The target is a TetR-like C-terminal domain-containing protein from Pseudomonas: MPSTKVTEVGGDRRVLLDVSAWLFSATERHAALTTSFFSGPGQSVILAHLENILIIQVREHYRKQGLYQVEHKRGEAAVRCFVGALIGLWLWWVRHDYPNSAQEMTETFDSLMNNGTWPPANNARQ

The starting design is a minibinder of 91 residues: SEIRREIEADMKKLREMLKEVDELKLIDPKDLEDVKKMIRANLDALDELERGGESRGDLNEIKIHINAVTTIHNQLKEKSERRERGEDDDD

The site spans two helical stretches of the target. One carries W22, A26, R29, L33, T34 and F37, with a break at H30. The other carries V45, I46, H49, L50 and I53, and a loop through P41 joins them. The binder lays its second and third helices across this largely hydrophobic surface.

Nothing here was measured in a laboratory: structures and outcomes alike are computed. Each round applies mutations to the baseline, the best design so far.

We begin with H65E+N67S+A68M+V69L, all in the binder's third helix. H65 lies against the target's L33, F37 and I46 and hydrogen-bonds to T34. N67 touches target H49, with a backbone hydrogen bond, A68 meets target F37, V45 and I46, and V69 also rests on F37. Would this variant bind better or worse than the baseline?

Worse, by prediction, and the binder sits differently. E65 now touches target W22, forms a salt bridge with R29 and hydrogen-bonds to H30. S67 hydrogen-bonds to target H49, M68 meets H49, L50 and I53, and L69 has no steady partner. The new polar contacts apparently fail to repay the lost packing around F37.

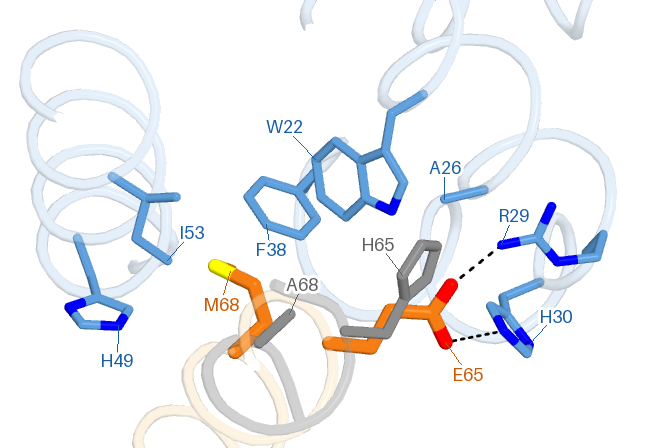
H65E and A68M near target W22, R29, H30, H49 and I53, with the old binder laid onto the new pose, old side chains gray, new ones orange and target residues blue. The close-ups each come from a single predicted structure, whose polar contacts are dashed; only those that persist from model to model count as bonds in the text.

Now take A68W alone, replacing the methyl group that faces target F37, V45 and I46. Could you say whether this is a favourable change?

No, it is predicted to be very unfavourable, and the binder has no reliable placement. Tryptophan suits hydrophobic surfaces in general, but the helices probably approach too closely here to admit its rings.

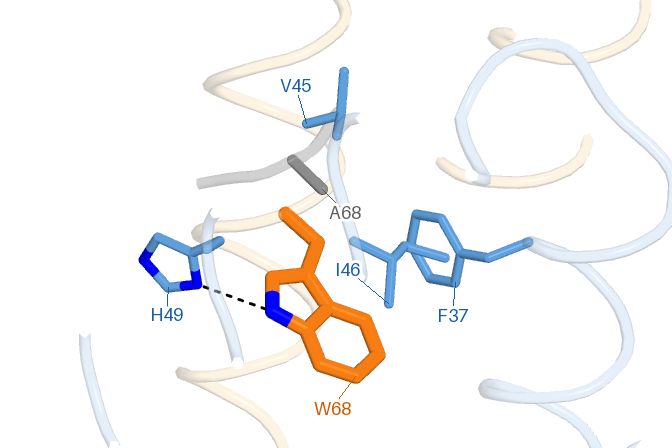
A68W beside target F37, V45, I46 and H49.

In A41G+N67D+A68V, the old A41 touches target L33, N67 meets H49, and A68 faces F37, V45 and I46. Is this bad news for binding?

Yes, predicted binding suffers badly, and no convincing pose emerges. Glycine can loosen a helix and branched valine may crowd position 68, but we cannot separate the three effects.

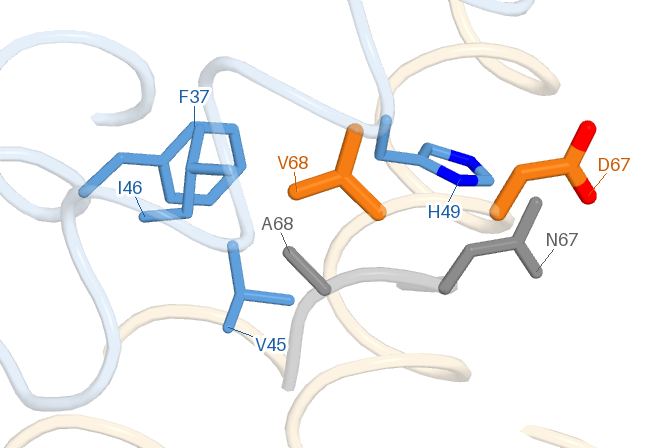
A68V and N67D with target F37, V45, I46 and H49.

A68N puts a modest polar side chain where alanine meets target F37, V45 and I46. Would you rate it positive, negative or null for affinity?

Strongly negative, as computed, with the pose left uncertain. Asparagine is larger than alanine, and its amide would probably give up water without finding good hydrogen-bond partners.

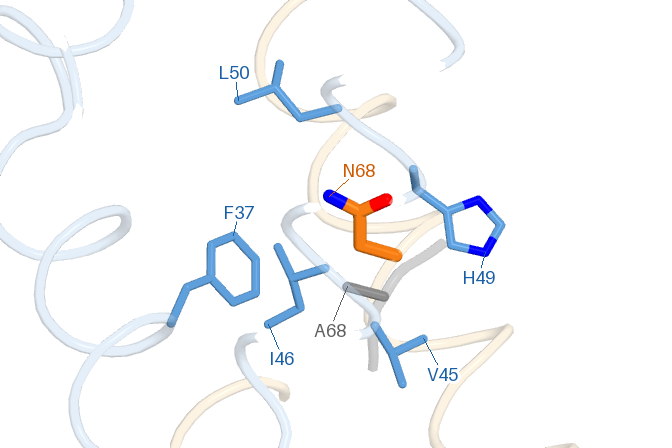
A68N among target F37, V45, I46, H49 and L50.

One turn along the helix, binder I72 rests on target V45. Would I72W bind better or worse than the baseline?

Far worse, the prediction says, and it offers no dependable arrangement of the pair. The likely trouble is a large, rigid ring where there is room only for a smaller aliphatic group.

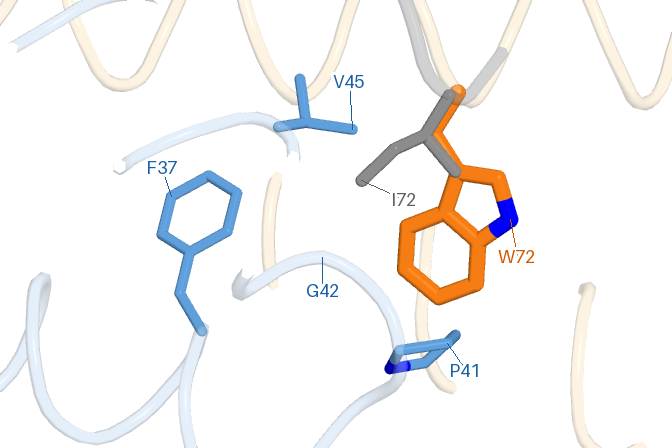
I72W near target F37, P41, G42 and V45.

Consider M38V+I62A+I64L. Binder M38 contacts target F37 and P41, I62 contacts H30 and L33, and I64 contacts H49 and L50. Is the combination favourable?

No, it is expected to be highly unfavourable, and the binder finds no clear seat. All three residues stay nonpolar, but shortening two and reshaping the third plausibly leaves gaps across the interface.

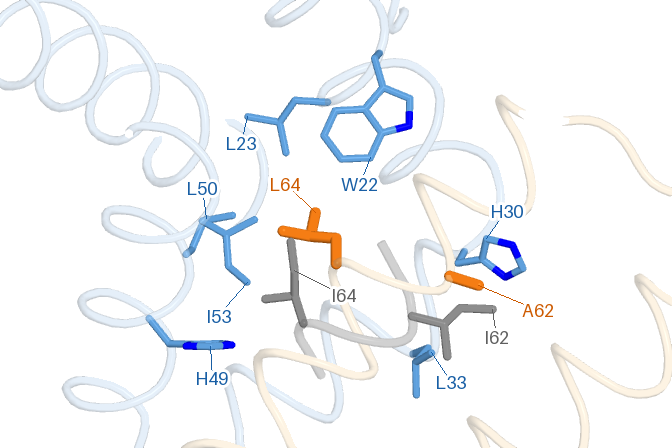
I64L and I62A with target W22, H30, L33, H49, L50 and I53.

In D10N+M11L+I39L+I72V, the first three positions have no steady contact with the target, while I72 touches its V45. Frankly, should we expect bad news?

Yes, modelled binding falls sharply, with no trustworthy pose. The contacts do not explain so large a loss from such conservative mutations. The binder's own packing may be disturbed.

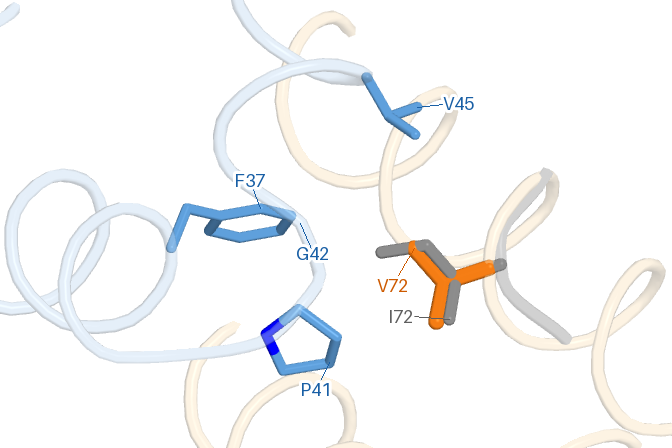
I72V beside target F37, P41, G42 and V45.

Next comes D34Q+N67Q+A68K. Binder D34 lies on target P41, N67 on H49, and A68 on F37, V45 and I46. Positive, negative or null for affinity?

Negative, by a wide predicted margin, and the placement is unresolved. A long, charged lysine facing that hydrophobic patch is the natural suspect, though it does not come alone. The starting design is still our baseline.

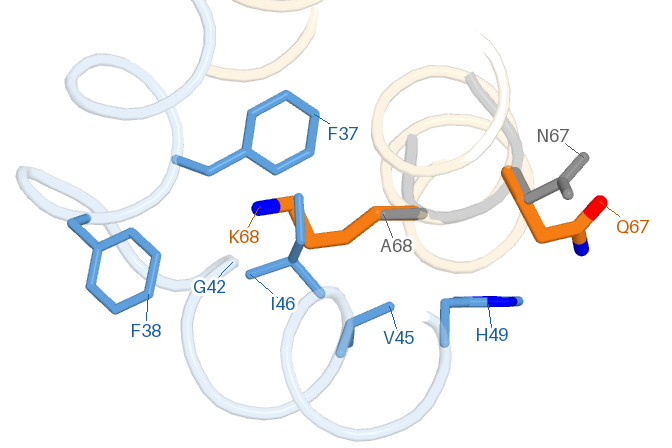
A68K and N67Q, laid onto the earlier pose, near target F37, V45, I46 and H49.

What about D34S+E54G+T71E+I72V? Binder D34 touches target P41, and E54 sits in a loop without steady target contact. T71 and I72 both meet target V45, and T71 hydrogen-bonds to H49. Better or worse than the baseline?

Better, as predicted for the set, and all four mutations are carried forward. E71 keeps both of threonine's interactions, V72 touches target P41 as well as V45, S34 only grazes the target loop, and G54 has no steady partner.

Elsewhere, binder D31 reaches target P41, M38 shifts from P41 to G42, and E61 gains a hydrogen bond to target W22 while G57 loses one. Binder D58 slips off target R29. A small resettling may explain the gain, but no single mutation can claim it. Notice that I72V has now appeared in both a losing and a winning set.

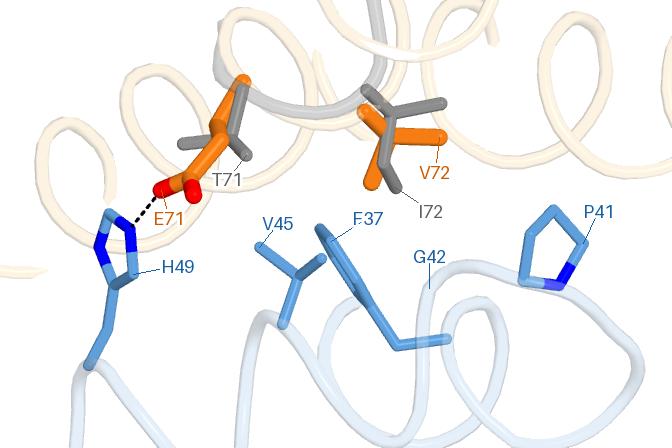
I72V and T71E with target F37, P41, G42, V45 and H49.

On this baseline, S34 brushes target S39, G40 and P41, M38 lies against S36, F37 and G42, and A68 meets F37 and I46. Would you call S34N+M38V+A68Y favourable?

No, it is computed to be deeply unfavourable, without a settled pose. Tyrosine probably crowds position 68 as tryptophan seems to, and valine lacks methionine's reach. Either or both could be responsible.

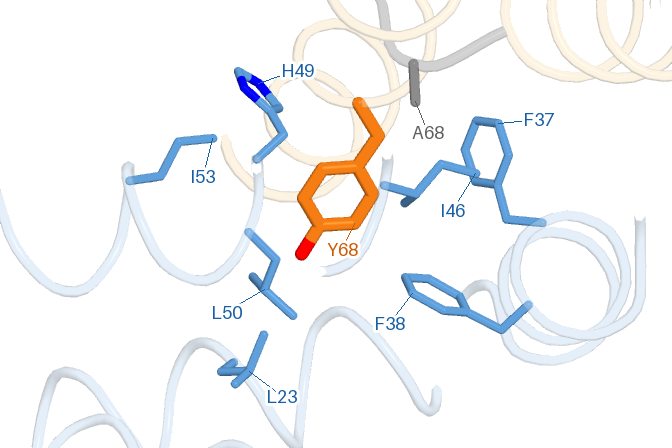
A68Y among target F37, I46, H49, L50 and I53.

Try S34Q+M38L+I64Y+H65I. Binder S34 skims the target loop, M38 meets target S36, F37 and G42, and I64 now touches W22 and I53. Binder H65 rests on L33 and F37 and hydrogen-bonds to T34. Does this spell trouble?

Yes, predicted binding drops steeply, and no pose is credible. Isoleucine cannot supply histidine's hydrogen bond, which is one plausible cost among four simultaneous changes.

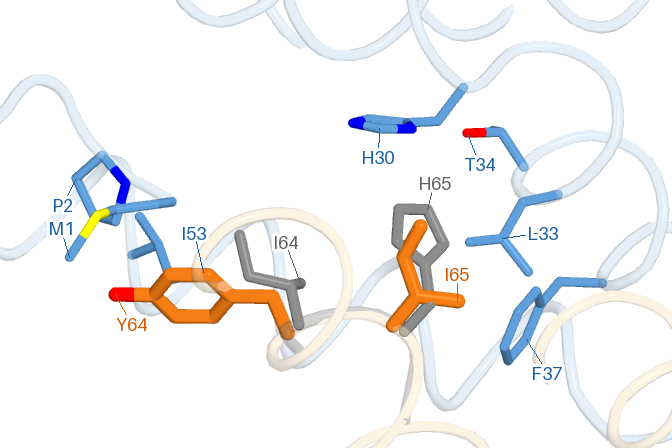
H65I and I64Y, laid onto the earlier pose, near target H30, L33, T34, F37 and I53.

Binder D58 formed a salt bridge with target R29 in the starting design and now only grazes R29 and H30. How would you rate D58I: positive, negative or null?

Positive, in the prediction, and it joins the baseline. I58 packs against target R29, and this time one mutation earns the credit. Arginine has a hydrocarbon stem beneath its charged tip, so a nonpolar neighbour may serve better than a poorly placed opposite charge.

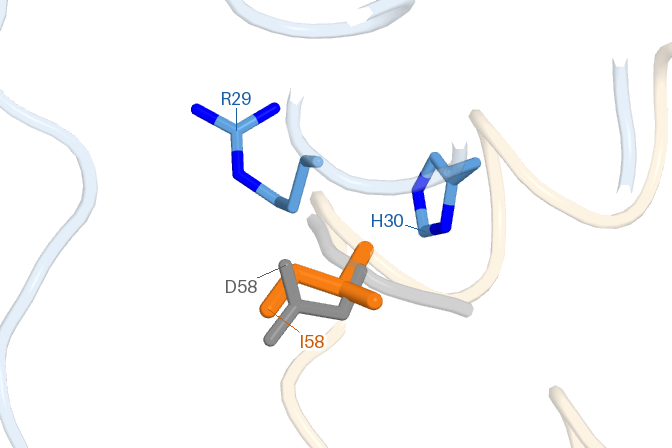
D58I beside target R29 and H30.

Now weigh D31M+N42Y+S55T+A68K. Binder D31 touches target P41, N42 touches L33, and A68 touches F37 and I46, while loop residue S55 has no steady contact. Does the variant bind better or worse?

Much worse, as modelled, with no reliable docking. Lysine at 68 again accompanies a large loss, although the bulky tyrosine at 42 could contribute too.

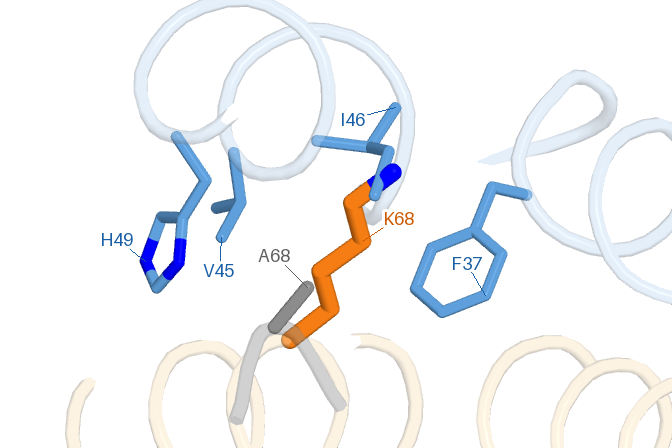
A68K, laid onto the earlier pose, with target F37, V45, I46 and H49.

In G54A+I58L+E61A+V69A, G54 has no steady target partner, I58 rests on target R29 and V69 on F37. Binder E61 hydrogen-bonds to target W22 and H30, lies against A26 and H30, and forms a salt bridge with R29. Is this a favourable set?

No, the prediction is strongly unfavourable. A61 touches only target W22, L58 scarcely reaches W22 and R29, and neither A54 nor A69 holds a contact. Binder D31 also leaves target P41. The interface seems to be thinned in several places at once.

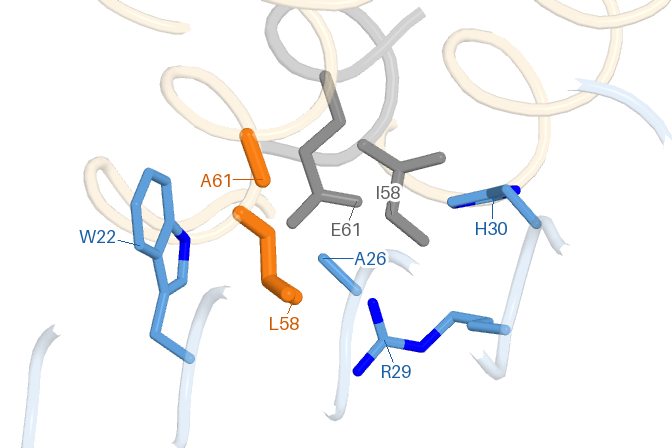
E61A and I58L with target W22, A26, R29 and H30.

Take M38H+I58T+A68D+Q75F. Binder M38 contacts target S36, F37 and G42, I58 contacts R29, A68 contacts F37 and I46, and Q75 just brushes V45. Bad news for binding?

Yes, computed binding suffers greatly, and the pose is undetermined. Burying aspartate's charge against hydrophobic residues is probably costly, though the other mutations may share the blame.

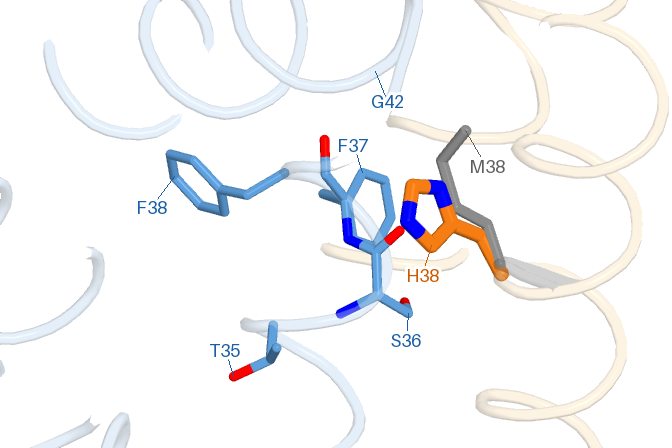
M38H, laid onto the earlier pose, near target S36, F37 and G42.

In the binder's second helix, A45 makes only glancing contact with target L33. Is A45L positive, negative or null for affinity?

Heavily negative, by prediction. L45 does pack against target L33, but binder M38 loses target G42 and binder I62 loses target H30. The larger side chain may act as a wedge, making a local contact while lifting others away.

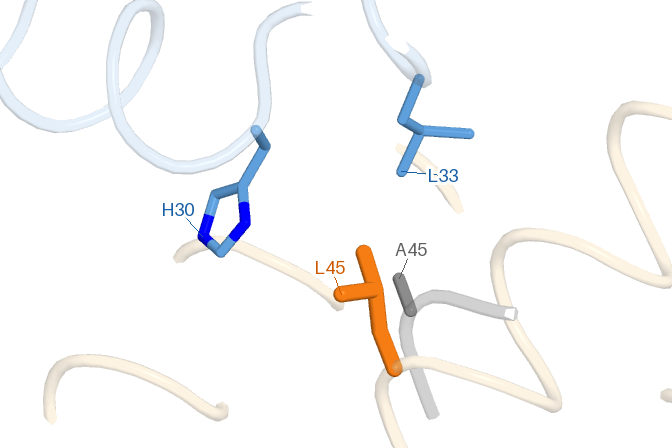
A45L beside target H30 and L33.

Consider V35L+I58R+E61F. Binder V35 grazes target P41 and I58 rests on R29. E61 has its hydrogen bonds to target W22 and H30, its salt bridge with R29, and its packing against A26 and H30. Better or worse than the baseline?

Better, as computed, and all three mutations are kept. F61 lies against target W22, A26, T27 and H30. R58 packs along target R29 despite their like charges, and L35 has no steady target contact. Binder E48 gains a salt bridge with R29, A45 settles on L33, and G57 regains its backbone hydrogen bond to W22, while I64 loses W22.

Plausibly the aromatic ring covers this patch better than glutamate does, while E48 takes over the pairing with R29. The individual contributions remain unseparated.

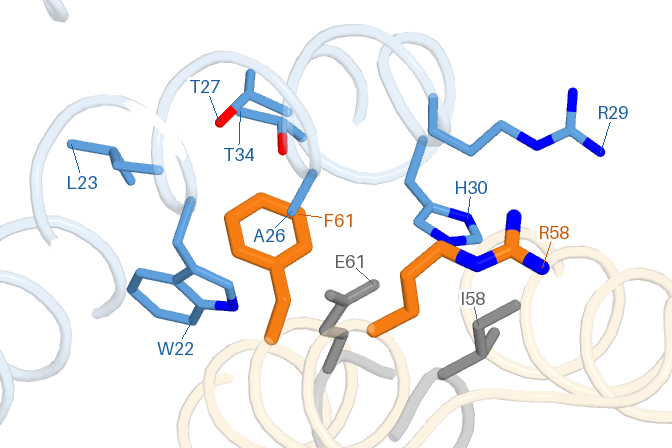
E61F and I58R with target W22, A26, T27, R29 and H30.

That variant is the best overall, predicted to bind far better than the start. It carries D34S+V35L+E54G+D58R+E61F+T71E+I72V, and its sequence is: SEIRREIEADMKKLREMLKEVDELKLIDPKDLESLKKMIRANLDALDELERGGGSRGRLNFIKIHINAVTEVHNQLKEKSERRERGEDDDD

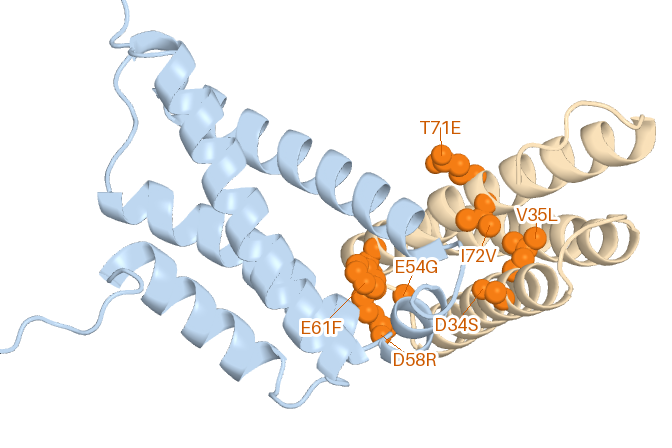
The whole final complex, with the target pale blue, the binder pale orange and side chains that differ from the start as orange spheres.

So what does this target want? The predictions favour a closely fitted third helix with alanine at binder position 68, facing target F37 and I46. Every variant that replaces it fares worse, and tryptophan and asparagine each do so alone. Around it, the best design keeps H65 for packing and a hydrogen bond to target T34, with hydrophobic I62, I64 and V69. The second helix adds a long M38 against target F37, and A41, N42 and a small A45 against L33.

At one end, the favoured combination offers an aromatic ring at binder 61 beside target W22, a side chain at 58 that packs along R29, and an acidic E48 to meet that arginine's charge. At the other, it offers a hydrogen-bond partner for target H49 at binder 71 and a compact aliphatic residue at 72.

The predictions argue against added bulk at binder positions 45, 68 and 72, against polarity at 68, and against trimming several packing residues together. Judge each new contact by what happens to the rest of the interface.